The target is an iron-sulfur cluster biosynthesis protein from Actinoalloteichus, possibly just one domain of it: MLAVTDAAAEAINDLRNAEGQPDTSGLRFDVDSENEEGAALAVSLCSEPDQEDQVVGSGPGARVFLSPGAVDYLRDKVLDVQPDEDGEMAFALLDQQT

The starting binder is a nanobody of 121 residues: QVQLQESGGGLEQPGGSLRLSCATSGVEFGIELLGWYRQAPGKQRELVATFVINRFKLYADFVEGRFTISRDNAKNTVYLQMNGLRPEDTAVYYCHARVFDPDEELSRGYWGQGTQVTVSS

Here is the predicted structure of the unmutated complex.
């Protein structure tokens, strides 16, 4: 199951507010299988989950929506926020296991 | 319409650096993803780094702070700076764009041809 840190939840809330999206909105992960060579992880900001999505919630209204394929793809990951070399705060997928 | 052209791949030693470039065209509005995936032989294509909704960055776990995605809007180019290269980074790196089409109310994914990155052991 994808885990979402408090920092990532806050960043998702900030994104939602900056984009003027309703409080039902969340960051949606999907696996794009249009390509025969394998699945590609897709990410978007959506106002509501699709019917088959699993919803991962944490903290004050932060929401992540996972398509069935994304649930499997991300099952051992953590969504976090870290600064990169440019000093910009960026989302990072991290391994839950060490 | 949408065209993605990668360059900058090559052979490097462990600990070395490479900078990949992706020249884009036909991508004006509705960008959901613009970034980089990679595929090693016999493995699934996997996310490396991408801009999301043309605003924030997302990095995969194996990047571990070694790679930085950036862009130059004047040149319509997205970059991947790869530092601290390891043999396991050996793969074909693909530029990827996912664009929402408001007329069809759906998103479409586009891929470049790929550029080979090889890190010797």

Numbering runs sequentially along each chain, not by an antibody scheme. Nothing here comes from an assay; every structure and every effect on binding is a model's prediction.

The site is a greasy patch with an acidic rim. Binder residues 57 to 61, in and just beyond CDR2, run alongside the target strand bearing Phe91 and Leu93 and form backbone hydrogen bonds with it. The target's Leu15, Ala42 and Val43 add nonpolar surface, while Glu19, Asp32, Asp84, Asp86 and Glu88 supply negative charge. Each round tests replacements in the best design so far, the parent sequence.

We begin with Glu32Lys in CDR1, where the glutamate only grazes the target's Val43. With this replacement applied, binding is presumably reduced, so the parent stays. The lysine finds no lasting partner, and although binder Leu58 gains contact with Val43, binder Arg98 and Trp111 lose their packing on target Ala42 and Ala40.

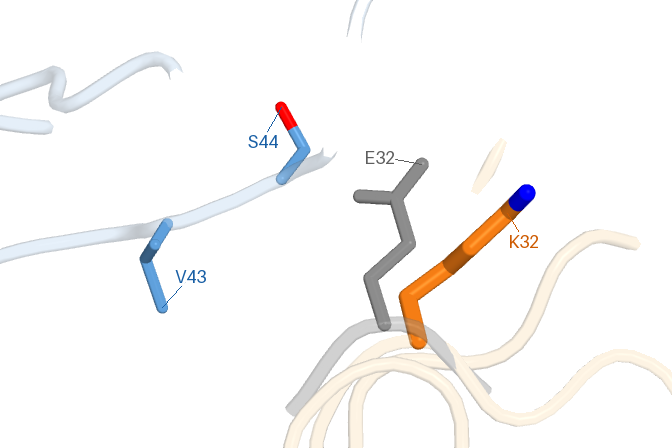
Glu32Lys near Val43 and Ser44, with the old side chain gray, the new one orange and target residues blue. These views use one predicted model apiece and draw its polar contacts as dashes; some don't hold up in repeat predictions, and the text doesn't count them.

Round two pairs Leu58Gln with Gly109Arg. The CDR2 leucine rests on target Phe91 and Leu93, and the CDR3 glycine brushes target Asp32. As long as both are included, the binder is expected to fall far short of the parent. No reliable binding pose emerges. A polar amide on a greasy patch is a plausible cause, though the arginine may contribute.

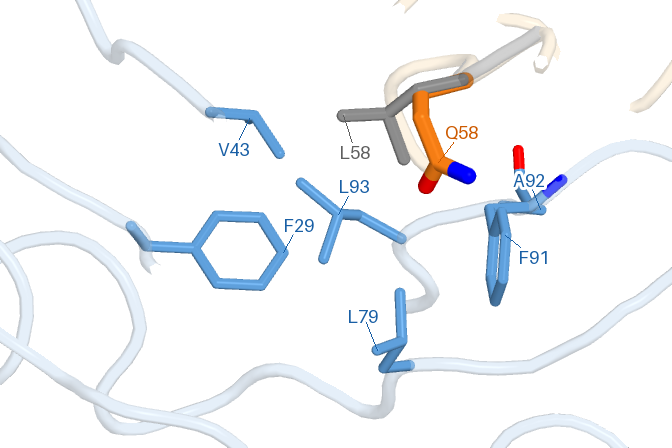
Leu58Gln, overlaid on the parent's pose, among target Phe29, Val43, Phe91 and Leu93.

Next comes Arg108Phe, at a CDR3 position with no steady hold on the target. Our model estimates that it diminishes binding, and it is dropped. The phenylalanine makes no steady contact either, so the interface offers no explanation.

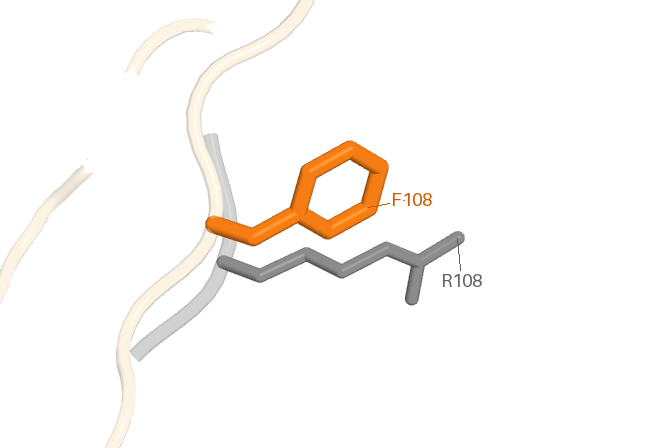
Arg108Phe, with no target residue close enough to draw.

Round four combines Phe56Met and Gly109His. The CDR2 phenylalanine lies against target Leu15 and Phe91, and the glycine is near target Asp32. Here's the deal with this variant: it is predicted to bind about the same, and the parent stands. Methionine reaches target Val81, Met89, Ala90 and Phe91, while histidine hydrogen bonds to Asp32. New contacts evidently need not add up to a gain.

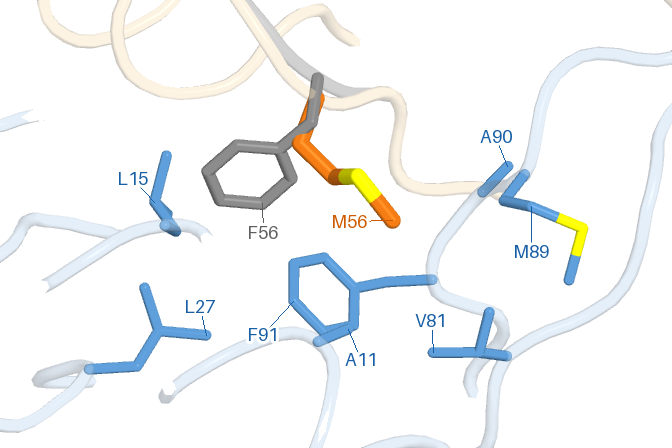
Phe56Met among target Leu15, Val81, Met89, Ala90 and Phe91.

Ile53Leu alters a CDR2 residue that lightly touches target Leu15, Glu19 and Leu45. It seems from the prediction that this is unfavorable to binding, so it is left behind. The leucine does settle against Leu45, and the contacts don't account for the decline.

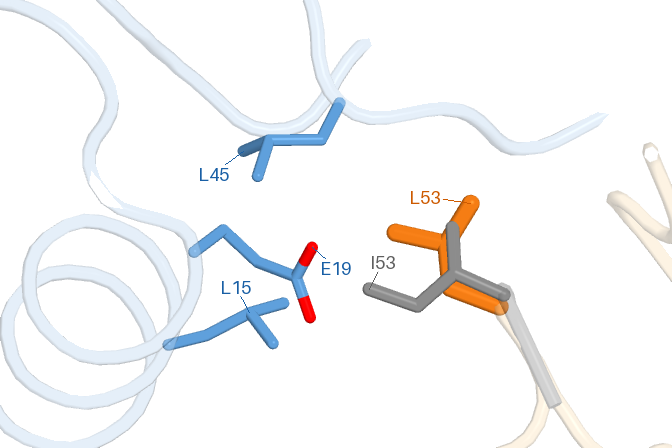
Ile53Leu beside target Leu15, Glu19 and Leu45.

Round six brings Leu33Tyr, Lys57Thr and Leu58Val. Leu33, in CDR1, sits on target Ala42 and Val43, Lys57 forms salt bridges with target Asp84, Asp86 and Glu88, and Leu58 covers Phe91 and Leu93. With all three applied, binding is presumably much reduced, and the parent is kept. The model cannot place the binder with confidence. Threonine cannot form salt bridges, valine has less reach and tyrosine adds bulk, so any of them could be responsible.

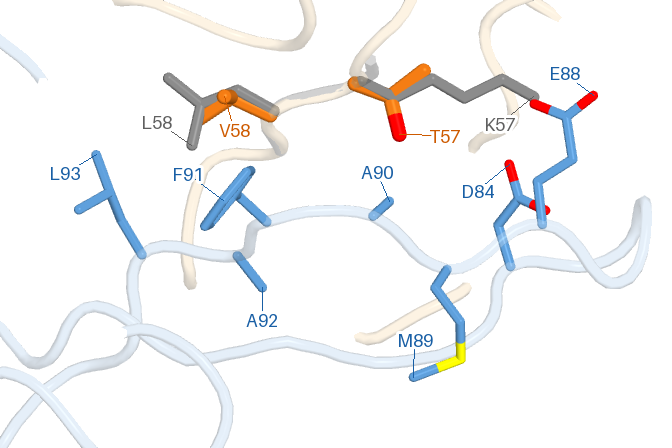
Lys57Thr and Leu58Val, overlaid on the parent's pose, near target Asp84, Glu88, Phe91 and Leu93.

Ser107Asn changes a CDR3 serine that skims the target's Glu34. This binder is expected to track the parent closely and does not displace it. The asparagine has no regular partner, suggesting that the position contributes little.

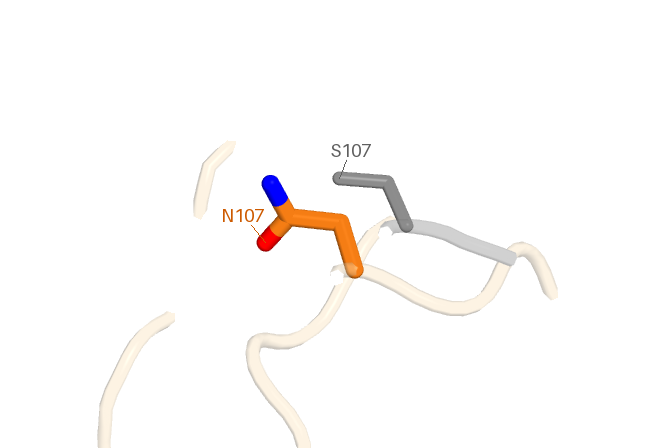
Ser107Asn, with no target residue within drawing range.

Round eight tries Lys57Gly, Leu58Arg and Ser107Lys, replacing the lysine at the acidic cluster, the leucine on target Phe91 and the serine near target Glu34. Our model estimates that the trio sharply diminishes binding, and it is discarded. Again there is no trustworthy pose. Glycine probably loosens the paired strand as well as removing the salt bridges, and arginine brings charge to a nonpolar surface.

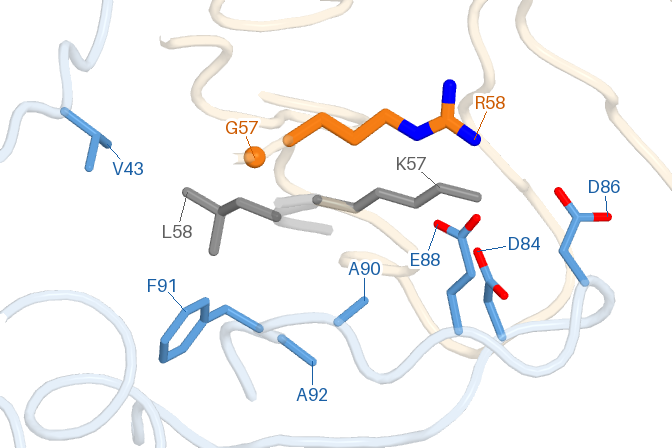
Lys57Gly and Leu58Arg, overlaid on the parent's pose, near target Val43, Asp84, Asp86, Glu88 and Phe91.

Leu33Thr, Ile53Glu and Arg98Leu arrive together. Leu33 contacts target Ala42 and Val43, Ile53 sits loosely by target Glu19, and Arg98, in CDR3, bridges to target Asp32 while leaning on Ala42. The verdict on this variant is better predicted binding, and it becomes the parent. Leu98 keeps the Ala42 contact without the salt bridge, Thr33 touches only lightly, and Glu53 has no steady partner. Elsewhere, binder Phe56 gains target Val43 and Met89, and binder Arg45 makes a backbone hydrogen bond with target Glu37. The binder may be seating more snugly, but no single replacement can take the credit.

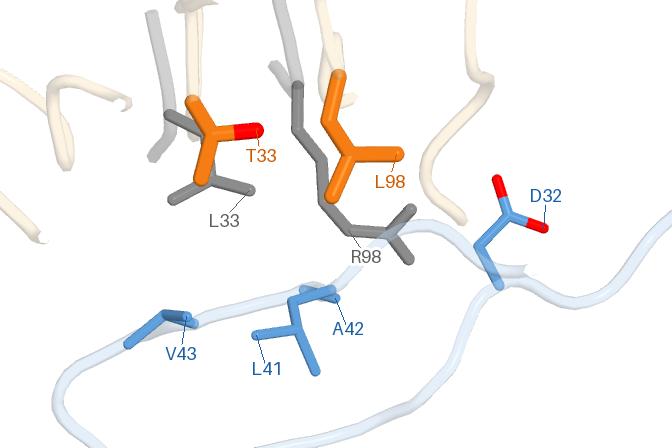
Arg98Leu and Leu33Thr by target Asp32, Leu41, Ala42 and Val43.

Round ten tests Tyr59Phe, Leu98Thr and Gly109Arg. Tyr59 lies on target Ala90 and pairs its backbone with Phe91 and Leu93, Leu98 rests on target Ala42, and Gly109 borders target Asp32. The set appears strongly unfavorable to modelled binding and is rejected. Phe59 retains the tyrosine's contacts and Arg109 meets Asp32, but Thr98 lets go of Ala42, and binder Lys57 loses its bridge to Asp86. Those losses may matter, as may the missing tyrosine hydroxyl, which bonded to target Asp84 in the starting design.

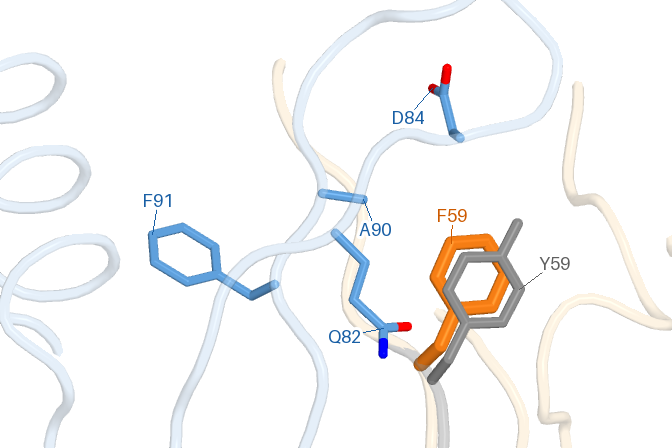
Tyr59Phe near target Gln82, Asp84, Ala90 and Phe91.

Then come Gly30Arg, Val52Ile and Glu105Gly. Only the CDR2 valine has a steady contact, with target Val43. With these applied, binding is presumably weakened, and the parent holds. Ile52 stays on Val43 and the other two remain unengaged, while binder Phe56 loses target Leu27 and Val43. The larger isoleucine might crowd the phenylalanine, though moving glycines into and out of loops could also have a cost.

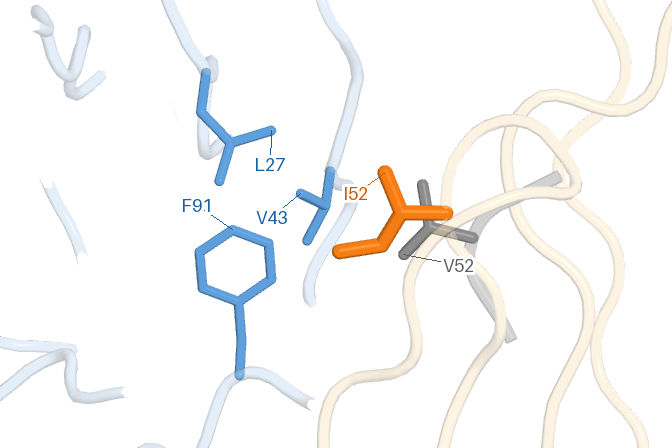
Val52Ile against target Leu27, Val43 and Phe91.

Round twelve is Leu58Glu with Gly109Asp. The leucine now spans target Phe91, Ala92 and Leu93, and the glycine grazes target Asp32. With this pair included, the binder is expected to underperform the parent badly, so the pair is set aside. No convincing pose is found, as with every other variant lacking Leu58. Burying a carboxylate in nonpolar surroundings is the likely problem.

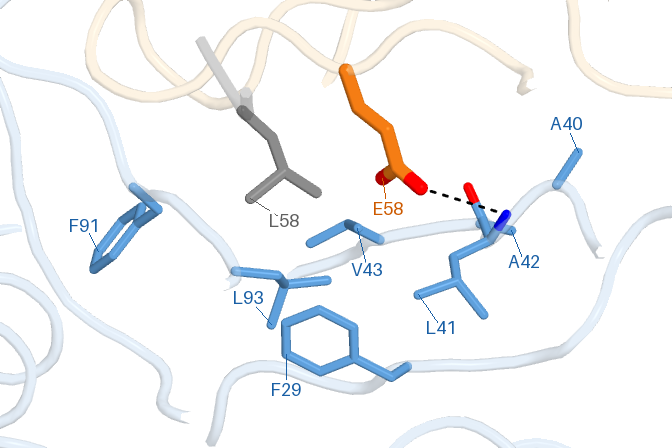
Leu58Glu among target Phe29, Leu41, Val43, Phe91 and Leu93.

His96Gln acts at the base of CDR3, where histidine just reaches target Asp32 and Ala40. Our model estimates that it greatly diminishes binding, and histidine stays. Glutamine holds no contact, and the binder's Phe56 and Lys57 both lose touch with target Met89. Such distant effects hint that the histidine helps position the binder.

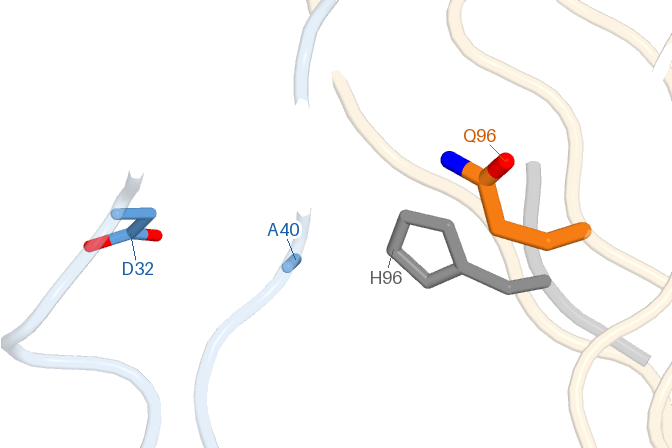
His96Gln near target Asp32 and Ala40.

Arg55Pro replaces a CDR2 arginine that forms a salt bridge with target Glu19 and lies against target Leu45. Here the prediction is much worse binding, so the parent is unchanged. Proline keeps neither contact, and the neighboring Phe56 and Lys57 again lose target Met89. Its rigid ring probably distorts the loop on top of removing the charge.

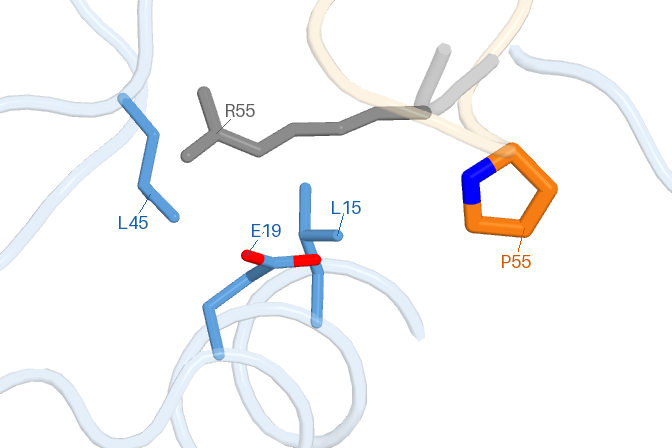
Arg55Pro beside target Leu15, Glu19 and Leu45.

Round fifteen makes Lys57Tyr alone. In this parent, the lysine bridges to target Asp84 and Asp86, packs against Glu88 and Ala90, and bonds through its backbone to Met89 and Phe91. The replacement looks highly unfavorable to predicted binding and is not kept. Only the backbone bond to Phe91 survives, which suggests that strand pairing cannot make up for losing a positive charge among these acids.

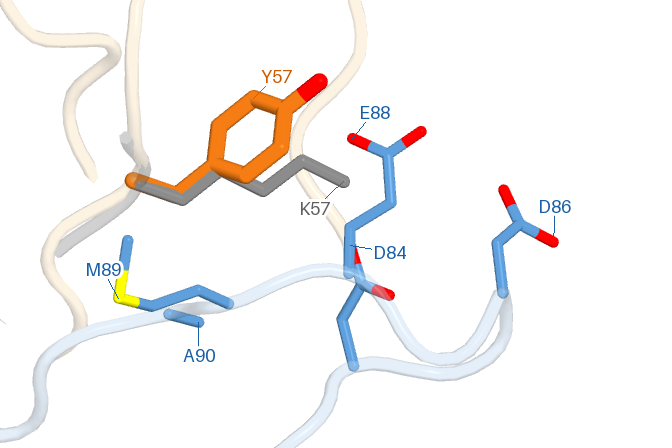
Lys57Tyr facing target Asp84, Asp86, Glu88, Met89 and Ala90.

Val52Ile and Phe56Met now return as a pair. The valine touches target Val43, and the phenylalanine touches Leu15, Leu27, Val43, Met89 and Phe91. With both applied, binding is presumably enhanced, making this the new parent. Ile52 spreads across Leu27, Val43 and Phe91, while Met56 lies on Leu15, Ala90 and Phe91. Binder Glu53 also meets target Leu45 and, despite their like charges, Glu19. Neither replacement brought a gain in its earlier company, so perhaps the flexible methionine leaves room for the isoleucine to fill.

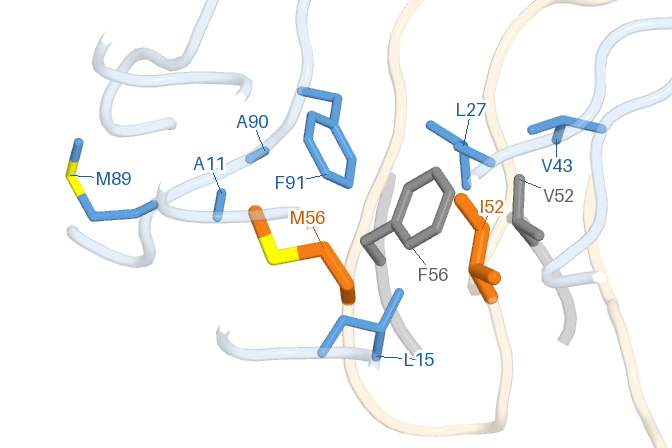
Phe56Met and Val52Ile among target Leu15, Leu27, Val43, Met89 and Phe91.

Gly109Asp is tried by itself, at a position that now has no steady target contact. The binder carrying it is expected to outbind the parent, and takes its place. The aspartate is no more engaged than the glycine. Binder Met56 picks up target Val81 and binder Asp61 loses target Leu94, but neither clearly explains the gain. The result does cast further suspicion on Leu58Glu in round twelve.

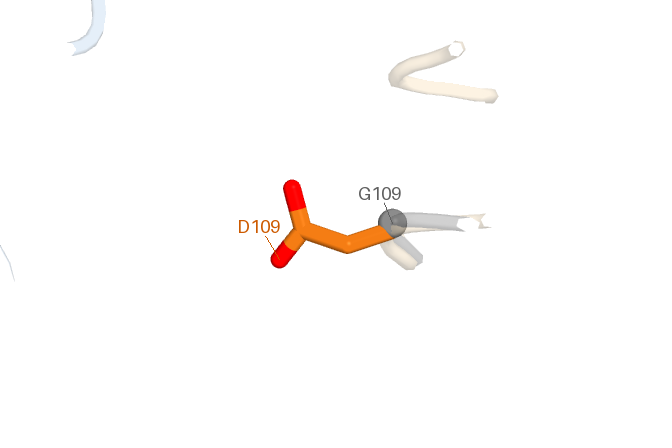
Gly109Asp, with no target residue near enough to show.

Round eighteen makes Glu28Thr, Gly30Arg and Glu32Lys, at three CDR1 positions currently without steady contacts. Our model estimates essentially no change in binding, so the parent remains. Arg30 brushes target Gln21 and Lys32 skims target Ser44, Leu45 and Cys46, contacts that are probably too glancing to matter.

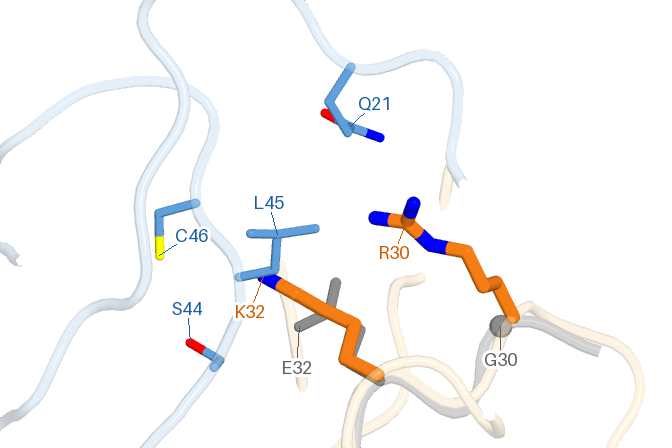
Glu32Lys and Gly30Arg near target Gln21, Ser44, Leu45 and Cys46.

Glu32Lys then appears alone, replacing the same unengaged glutamate. It seems inconsequential for predicted binding and is not adopted. The lysine hydrogen bonds to the backbone of target Leu45, perhaps gaining little over a bond to water. This replacement was unfavorable in round one, so its effect apparently depends on the surrounding sequence.

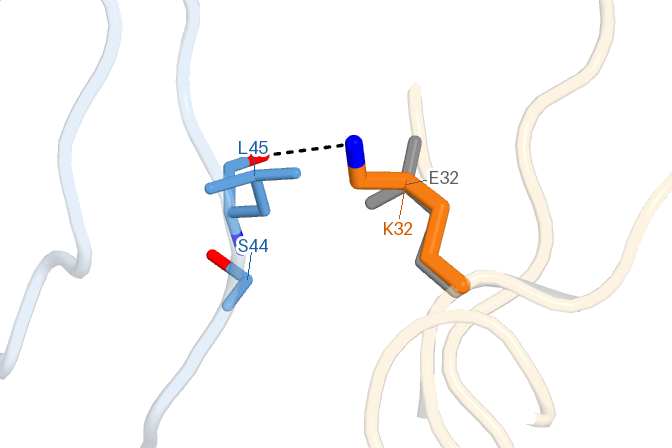
Glu32Lys next to target Ser44 and Leu45.

The best design overall carries Leu33Thr, Val52Ile, Ile53Glu, Phe56Met, Arg98Leu and Gly109Asp. It is predicted to bind far better than the starting nanobody, with a confidently modelled interface: QVQLQESGGGLEQPGGSLRLSCATSGVEFGIETLGWYRQAPGKQRELVATFIENRMKLYADFVEGRFTISRDNAKNTVYLQMNGLRPEDTAVYYCHALVFDPDEELSRDYWGQGTQVTVSS

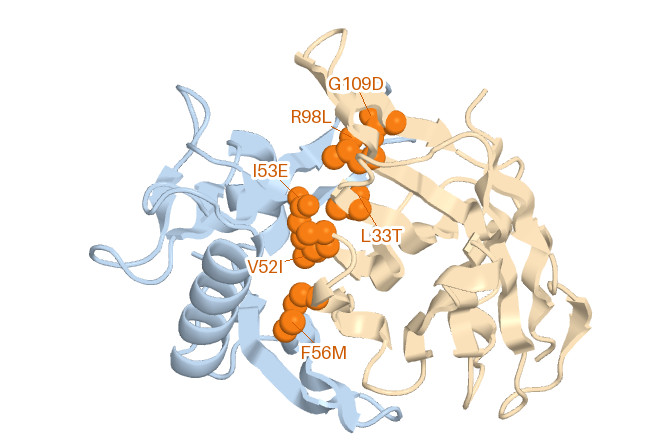
The final complex, with the target pale blue, the binder pale orange and side chains that differ from the start as orange spheres.

The predictions favor a binder that grips this target mainly through CDR2. They call for nonpolar side chains on the patch around target Leu15, Val43 and Phe91, with isoleucine at binder position 52 partnered by methionine at 56, and leucine at 58. They favor positive charges on the acidic rim, with binder Arg55 facing Glu19 and Lys57 facing Asp84, Asp86 and Glu88. The binder's Lys57 and Tyr59 should keep their backbone pairing with the target strand, while its framework Tyr37 and Asp61 add support at target Leu41 and Lys77.

Beyond that core, the predictions favor keeping binder His96, adding Asp109, and taking Thr33, Glu53 and Leu98 as a set. They argue against polar or charged residues at 58, proline at 55 and losing the lysine at 57. Nor do they reward positive charge simply because the target is acidic, since no variant adding it to CDR1 or CDR3 improves on its parent.